# Side-chain swaps in a minibinder against a bacterial disulfide oxidoreductase

The target is a bacterial disulfide oxidoreductase, or possibly one domain of it.

Target sequence: MNLKEVNMKITADTILEEILTNYPETIPILARYGFYGVSCPAEMWASLKIVAQSRGILLEPLLDDLNRAIGTN

Starting binder: NAARRFLFGSAEGPALERKVRAWFREFVKARVEREKPPGLHVDDRRVDRLADRYGARLYRDLRKTTSSRETFRAPRRLADEVVRRLLN

All structures and binding outcomes here are computed predictions, and none has been measured.

## p.Trp23Lys and p.Phe72Met

Carrying p.Trp23Lys and p.Phe72Met, the binder is predicted to bind far less well than the starting design, which remains the reference. The original Trp23, in helix 2, rests on target Pro41 and Met44, while Phe72, in helix 4, covers target Leu20, Thr21, Pro24 and Ile27. Both rings give way to flexible chains, and no reliable pose emerges.

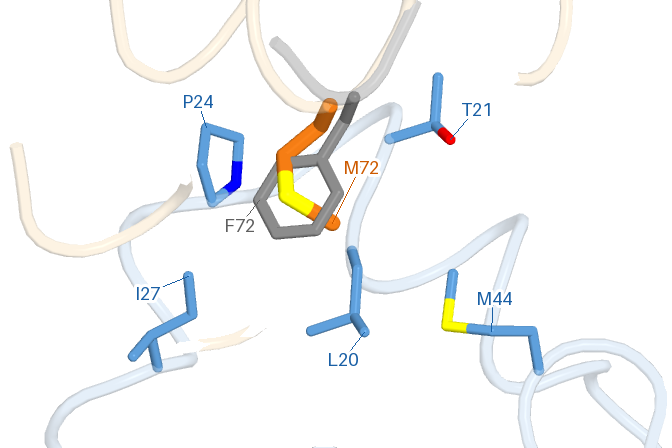
Close-up of p.Phe72Met with target Leu20, Thr21, Pro24 and Ile27, showing the old side chain in gray, the new in orange and the target in blue. Dashes in these pictures mark polar contacts in a single prediction; some don't hold up in repeat predictions, and the text doesn't count them.

## p.Ala2Ile and p.Phe27Met

With p.Ala2Ile and p.Phe27Met, predicted binding falls steeply. In the reference, Ala2 of helix 1 only grazes target Ile27, whereas Phe27 of helix 2 lies against target Glu17, Met44 and Trp45. Losing that ring may be why the variant finds no dependable placement.

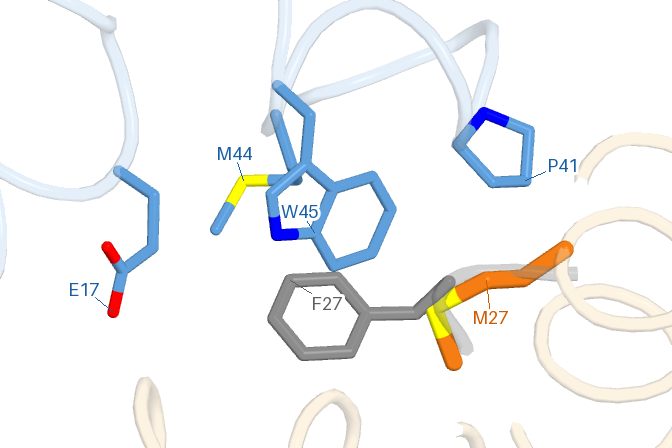
p.Phe27Met with target Glu17, Met44 and Trp45.

## p.Trp23Tyr, p.Arg31Val, p.Phe72His and p.Arg73Thr

The variant with these swaps shows much poorer modelled binding. Its pose is uncertain. The rings at binder positions 23 and 72 become more polar, and valine probably lacks the reach with which Arg31, in helix 2, meets target Trp45. The replaced Arg73 merely brushes target Thr21.

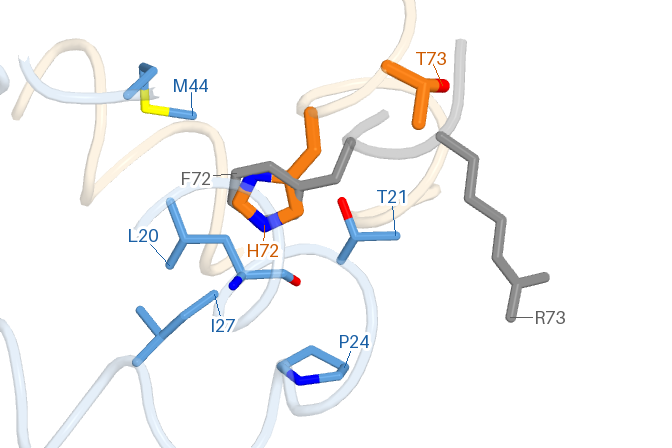
p.Phe72His and p.Arg73Thr with target Leu20, Thr21 and Pro24.

## p.Arg34Glu and p.Arg69Val

Against the reference, p.Arg34Glu with p.Arg69Val is predicted to make a far poorer binder. No convincing complex forms. Arg34, in helix 2, normally leans on target Trp45. Arg69, in helix 4, lies on target Pro24, hydrogen-bonds to the Asn22 backbone and forms a salt bridge with Glu25, polar roles that a valine side chain cannot fill.

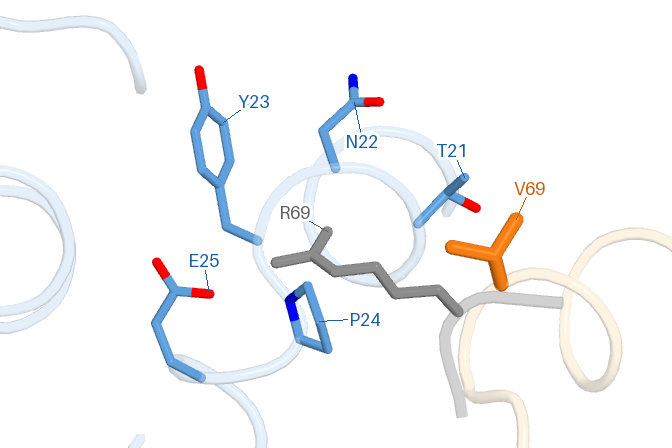
p.Arg69Val with target Asn22, Pro24 and Glu25.

## p.Arg69Gln and p.Arg76Asn

Carrying p.Arg69Gln and p.Arg76Asn, the binder is severely impaired in predicted binding. Gln69 hydrogen-bonds to the backbone of target Thr21, and Asn76, also in helix 4, touches target Glu17 and Trp45. Yet the arginines' salt bridges to target Glu25 and Glu17 are gone, suggesting that neutral amides are poor substitutes beside these acids.

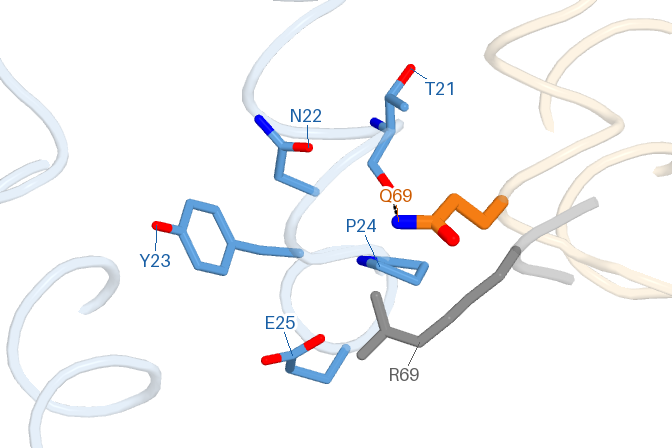
p.Arg69Gln with target Thr21, Asn22 and Glu25.

## p.Glu26Met, p.Arg34Pro, p.Arg73Lys and p.Arg76Asp

These swaps send computed binding sharply downward. Without a trustworthy pose, the cause is open. Asp76 would bring a like charge toward target Glu17, proline could distort helix 2, and Met26 replaces a glutamate resting on target Pro41.

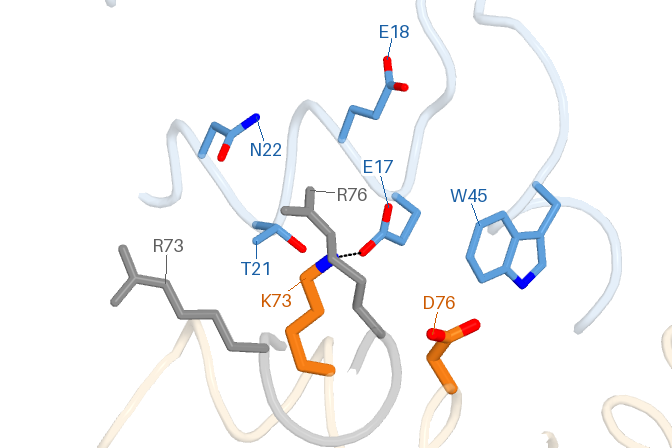
p.Arg76Asp and p.Arg73Lys with target Glu17 and Thr21.

## p.Trp23Ile and p.Arg69Asn

The p.Trp23Ile and p.Arg69Asn variant shows far weaker predicted binding. It cannot be placed with confidence. Isoleucine offers target Pro41 and Met44 less surface than tryptophan, and the short, neutral asparagine cannot form a salt bridge with target Glu25.

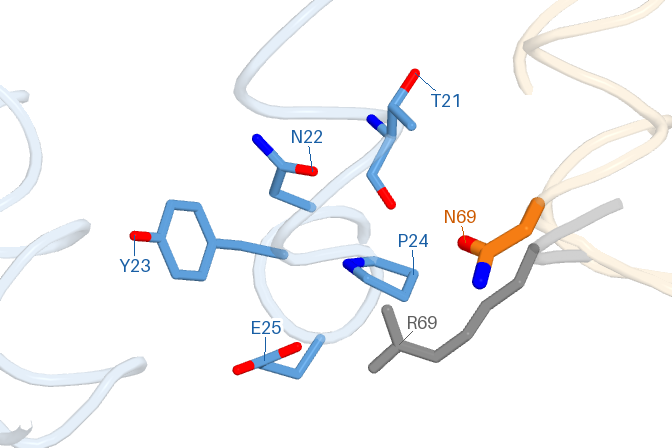
p.Arg69Asn with target Asn22, Pro24 and Glu25.

## p.Phe6Met, p.Glu26Asp, p.Ala30Gln and p.Arg76Gln

Against the reference, this combination is expected to leave a much poorer binder. Phe6, in helix 1, normally nestles among target Leu20, Ile27 and the Phe35–Val38 loop, with a backbone hydrogen bond to Val38. Methionine may fill that site poorly, but the pose is unresolved, and crowding target Ala42 with Gln30 or removing Arg76's charge could also matter.

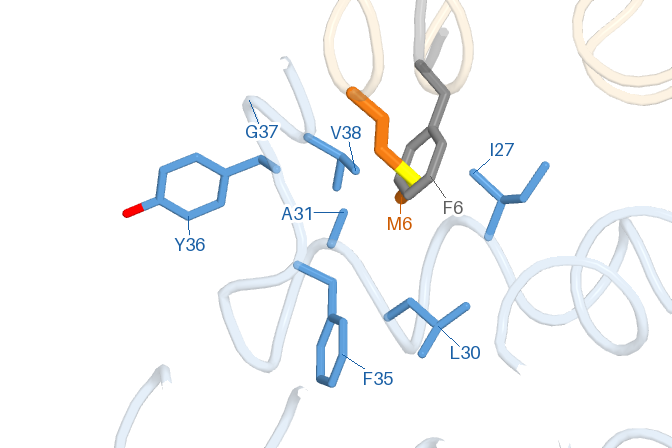
p.Phe6Met with target Ile27, Phe35, Tyr36 and Val38.

## p.Phe6Ile and p.Phe72Ala

Carrying p.Phe6Ile and p.Phe72Ala, the binder is impaired in modelled binding. Ile6 keeps target Leu20, Ile27 and Phe35 and makes backbone hydrogen bonds with Gly37 and Val38, but no longer packs along that part of the loop. Ala72 hardly reaches the target. Smaller hydrophobic residues apparently preserve docking while covering too little surface.

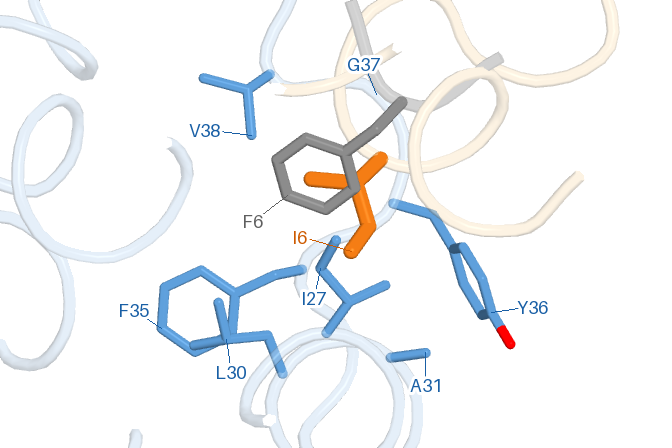
p.Phe6Ile with target Ile27, Phe35, Gly37 and Val38.

## p.Leu7Phe and p.Ala30Ile

With p.Leu7Phe and p.Ala30Ile, predicted binding drops heavily. In the reference, Leu7 of helix 1 meets target Met44, and Ala30 of helix 2 meets target Ala42. Both swaps add bulk, so crowding may explain the lack of a reliable pose.

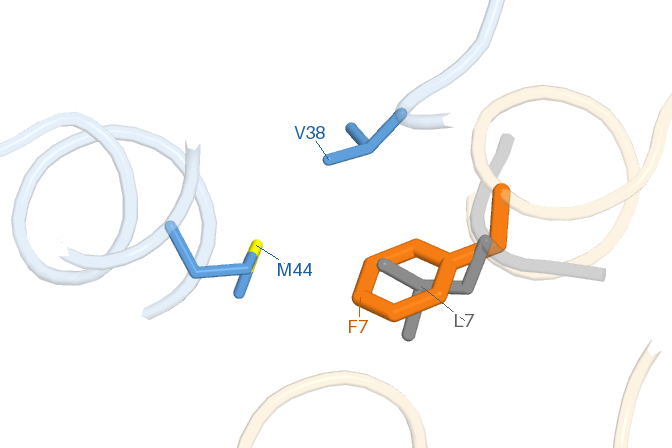
p.Leu7Phe with target Val38 and Met44.

## p.Ala2Leu, p.Phe6Arg, p.Arg31Val and p.Phe72Leu

This variant shows much poorer computed binding. No credible pose appears. Arg6 would put a charge into the largely nonpolar site around target Ile27 and Phe35, a plausible penalty, though the shortening of binder Arg31 and the other swaps may contribute.

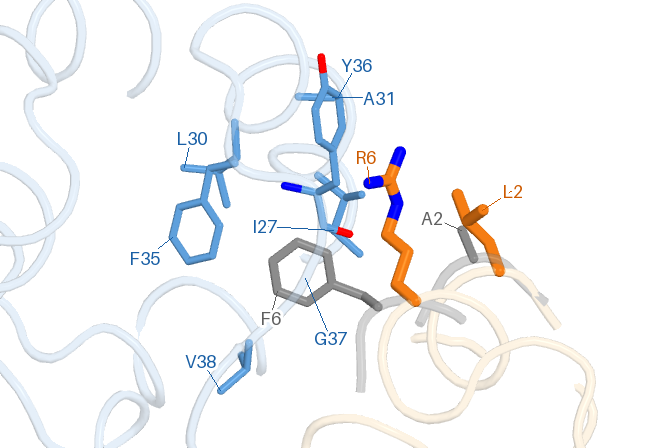
p.Phe6Arg and p.Ala2Leu with target Ile27 and Phe35, the variant overlaid on the reference pose.

## p.Ala2Arg, p.Phe72His, p.Arg73Gly and p.Arg76Glu

Against the reference, these swaps are predicted to give a far weaker binder. Its placement is uncertain. Glu76 would face target Glu17 with repulsion in place of attraction, His72 brings polarity toward target Leu20, and glycine may loosen helix 4.

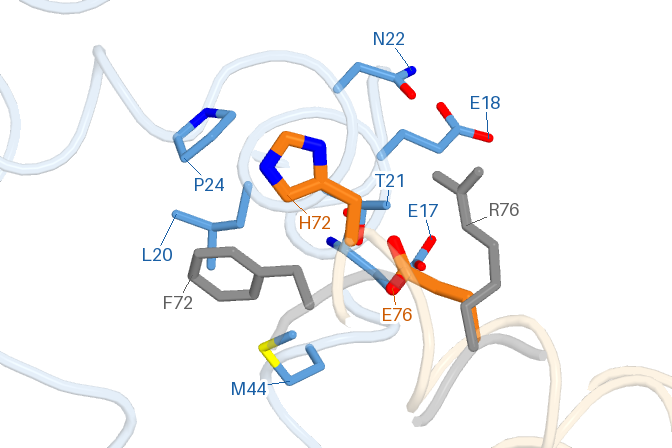
p.Phe72His and p.Arg76Glu with target Glu17, Leu20 and Thr21, the variant overlaid on the reference pose.

## p.Arg60Glu and p.Phe72Met

Carrying p.Arg60Glu and p.Phe72Met, the binder is improved in predicted binding and becomes the reference. Position 60, in helix 3, has no lasting target contact before or after. Met72 keeps target Leu20 and Thr21 but releases Pro24 and Ile27, while binder Arg76 gains a hydrogen bond to target Asn22 and loses some packing against Glu17.

A flexible, nonpolar chain may let helix 4 settle more favorably, but the contacts do not clearly explain the gain, and neither swap can claim it alone.

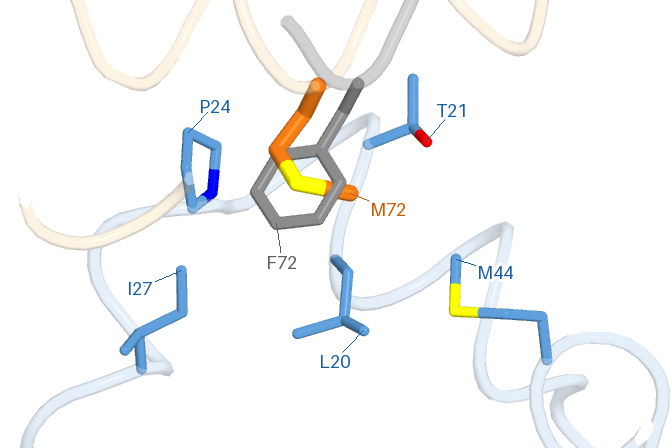
p.Phe72Met with target Leu20, Thr21, Pro24 and Ile27.

## p.Trp23Phe and p.Arg63Glu

With p.Trp23Phe and p.Arg63Glu, computed binding moves downward from the new reference. Phe23 retains target Pro41 and Met44, and position 63, in helix 3, still makes no steady contact. Binder Arg76 loses its hydrogen bond to target Asn22, but the contacts otherwise say little about the decline.

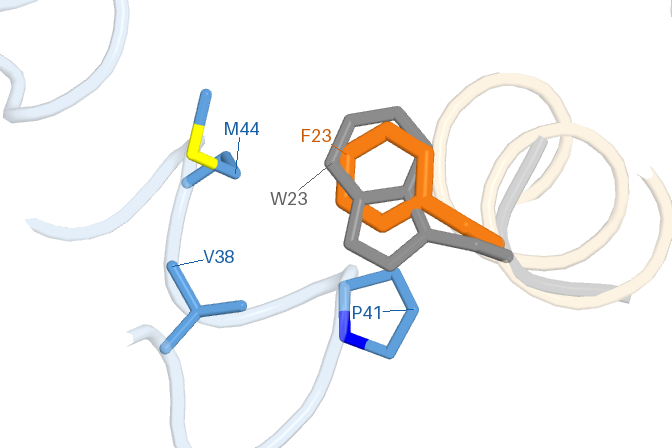
p.Trp23Phe with target Pro41 and Met44.

## p.Phe6Ala, p.Arg34Asn, p.Ser68Ile and p.Met72Leu

This variant shows far poorer predicted binding. It has no dependable pose. Alanine would leave largely empty the site of binder Phe6, which in this reference includes target Leu30. Asn34 also offers less reach toward target Trp45, and the helix 4 swaps cannot be judged separately.

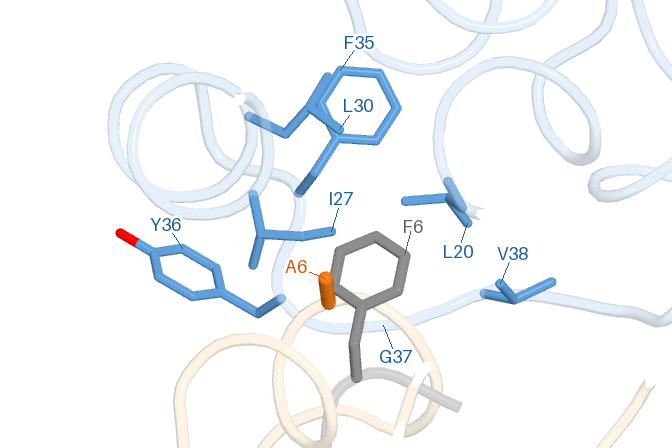
p.Phe6Ala with target Leu20, Ile27, Leu30 and Phe35.

## p.Phe6Arg and p.Glu26Lys

Against the reference, p.Phe6Arg with p.Glu26Lys is expected to leave a much weaker binder. Docking is again unresolved. Arginine seems ill suited to the hydrophobic site at target Leu20, Ile27 and Leu30, although the charge reversal beside target Pro41 may share the blame.

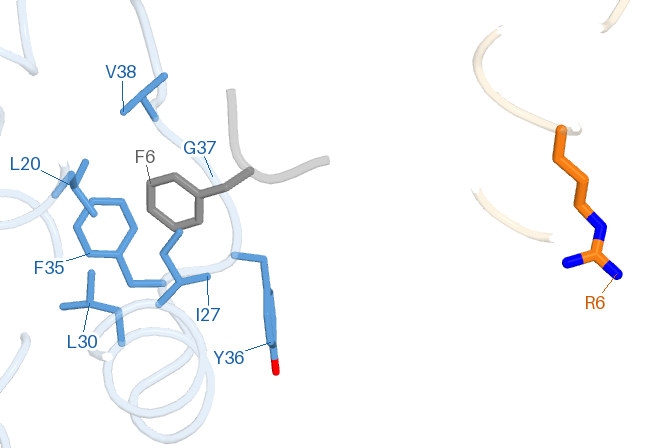
p.Phe6Arg with target Leu20, Ile27 and Leu30, the variant overlaid on the reference pose.

## p.Ser68Leu and p.Met72Ser

Carrying p.Ser68Leu and p.Met72Ser, the binder is greatly impaired in modelled binding. Leu68 settles on target Pro24, which serine only skims. Ser72 touches target Leu20 and hydrogen-bonds to its backbone, but lets go of Thr21. Binder Arg69 loses its salt bridge to target Glu25, and Arg76 its bond to target Asn22, losses that probably outweigh the new contacts.

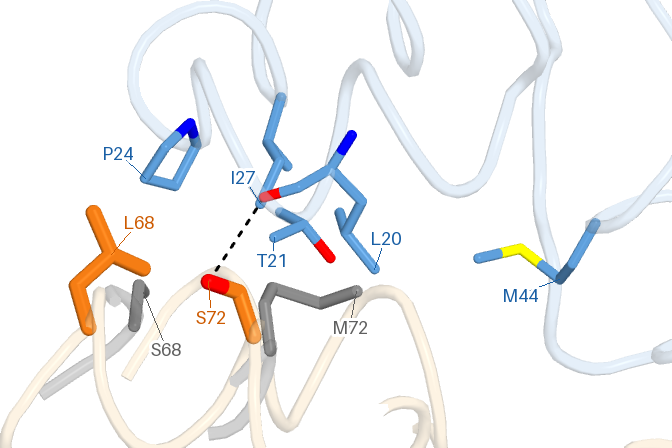
p.Met72Ser and p.Ser68Leu with target Leu20, Thr21 and Pro24.

## p.Trp23Lys, p.Leu40Gln, p.Pro75Phe and p.Ala79Val

These swaps move predicted binding upward, and the variant becomes the reference. Two helix 4 positions join the interface: Phe75 lies against target Met44 and Trp45, and Val79 against Trp45. Lys23 trades tryptophan's packing for a hydrogen bond to the backbone of target Val38. Binder Phe27 leaves target Glu17 and gains Val38 and Pro41, while Gln40, in a loop, makes no lasting contact.

The added nonpolar cover plausibly outweighs the lost hydrogen bonds from Phe27 to target Trp45 and from Arg76 to target Asn22. Lys23 and Met72 fared badly together in the first variant, so their value appears to depend on the surrounding residues.

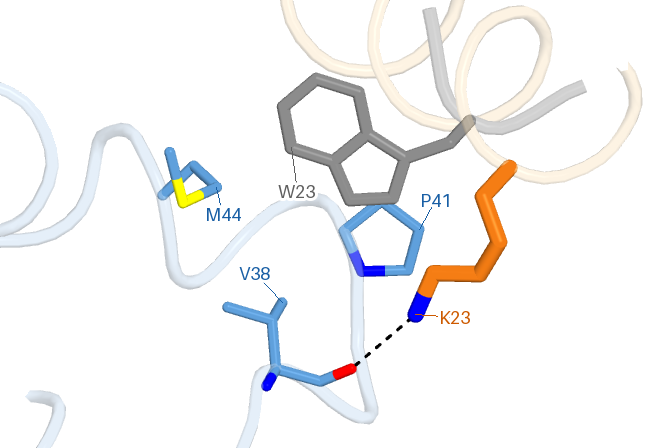
p.Trp23Lys with target Val38, Pro41 and Met44.

## p.Glu26Trp, p.Arg31Tyr, p.Met72Tyr and p.Arg76His

This variant shows much poorer computed binding than the new reference. Trp26 spreads over target Val38 to Pro41, Tyr31 hydrogen-bonds to target Glu17, and Tyr72 regains target Pro24 and Ile27. However, His76 forms no salt bridge with target Glu17, binder Lys23 loses its hydrogen bond, and binder Leu7 leaves target Met44. The bulky rings seem to gain surface by displacing useful interactions.

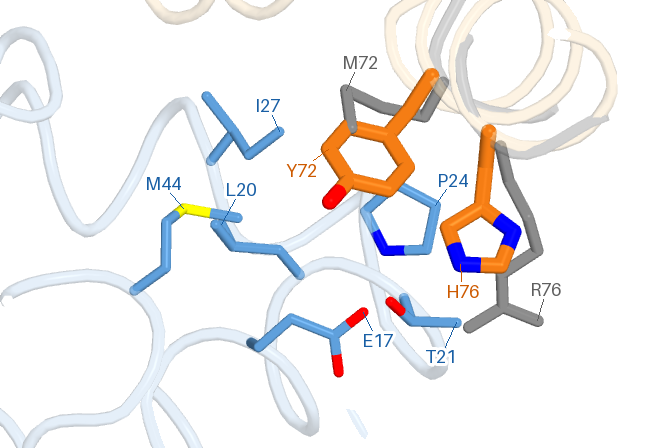
p.Met72Tyr and p.Arg76His with target Glu17, Leu20, Thr21 and Pro24, the reference binder overlaid on the new pose.

## What the predictions favor

The best design carries p.Trp23Lys, p.Leu40Gln, p.Arg60Glu, p.Phe72Met, p.Pro75Phe and p.Ala79Val. It is predicted to bind far better than the starting design, with a confidently modelled interface.

Final binder: NAARRFLFGSAEGPALERKVRAKFREFVKARVEREKPPGQHVDDRRVDRLADRYGARLYEDLRKTTSSRETMRAFRRLVDEVVRRLLN

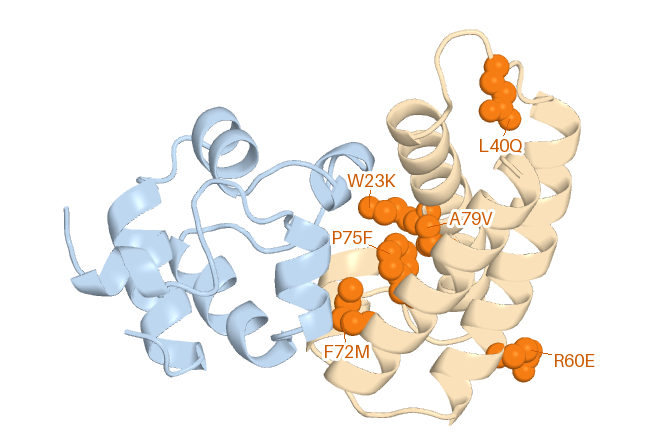
The final complex, with the target in pale blue, the binder in pale orange and side chains that differ from the start as orange spheres.

Every variant combines swaps, so single-position preferences are inferences. The predictions favor phenylalanine at binder position 6, filling the site formed by target Leu20, Ile27, Leu30 and the Phe35–Val38 loop. They also favor broad cover of target Met44 and Trp45, supplied by binder Leu7, Phe27, Phe75 and Val79 together with the long chains of Arg31 and Arg34.

Positive charge suits the target's acids, with binder Arg69 paired to Glu25 and Arg76 to Glu17. Between them, methionine at position 72 fits target Leu20 and Thr21. Position 30 does best as a small alanine near target Ala42, and position 23 accepts a lysine reaching the target Val38 backbone, at least alongside the swaps that came with it.

The changes to avoid, on these predictions, are shrinking or charging position 6, removing the charge at 69 or 76, making 72 tiny or polar, and adding bulk that displaces established polar contacts.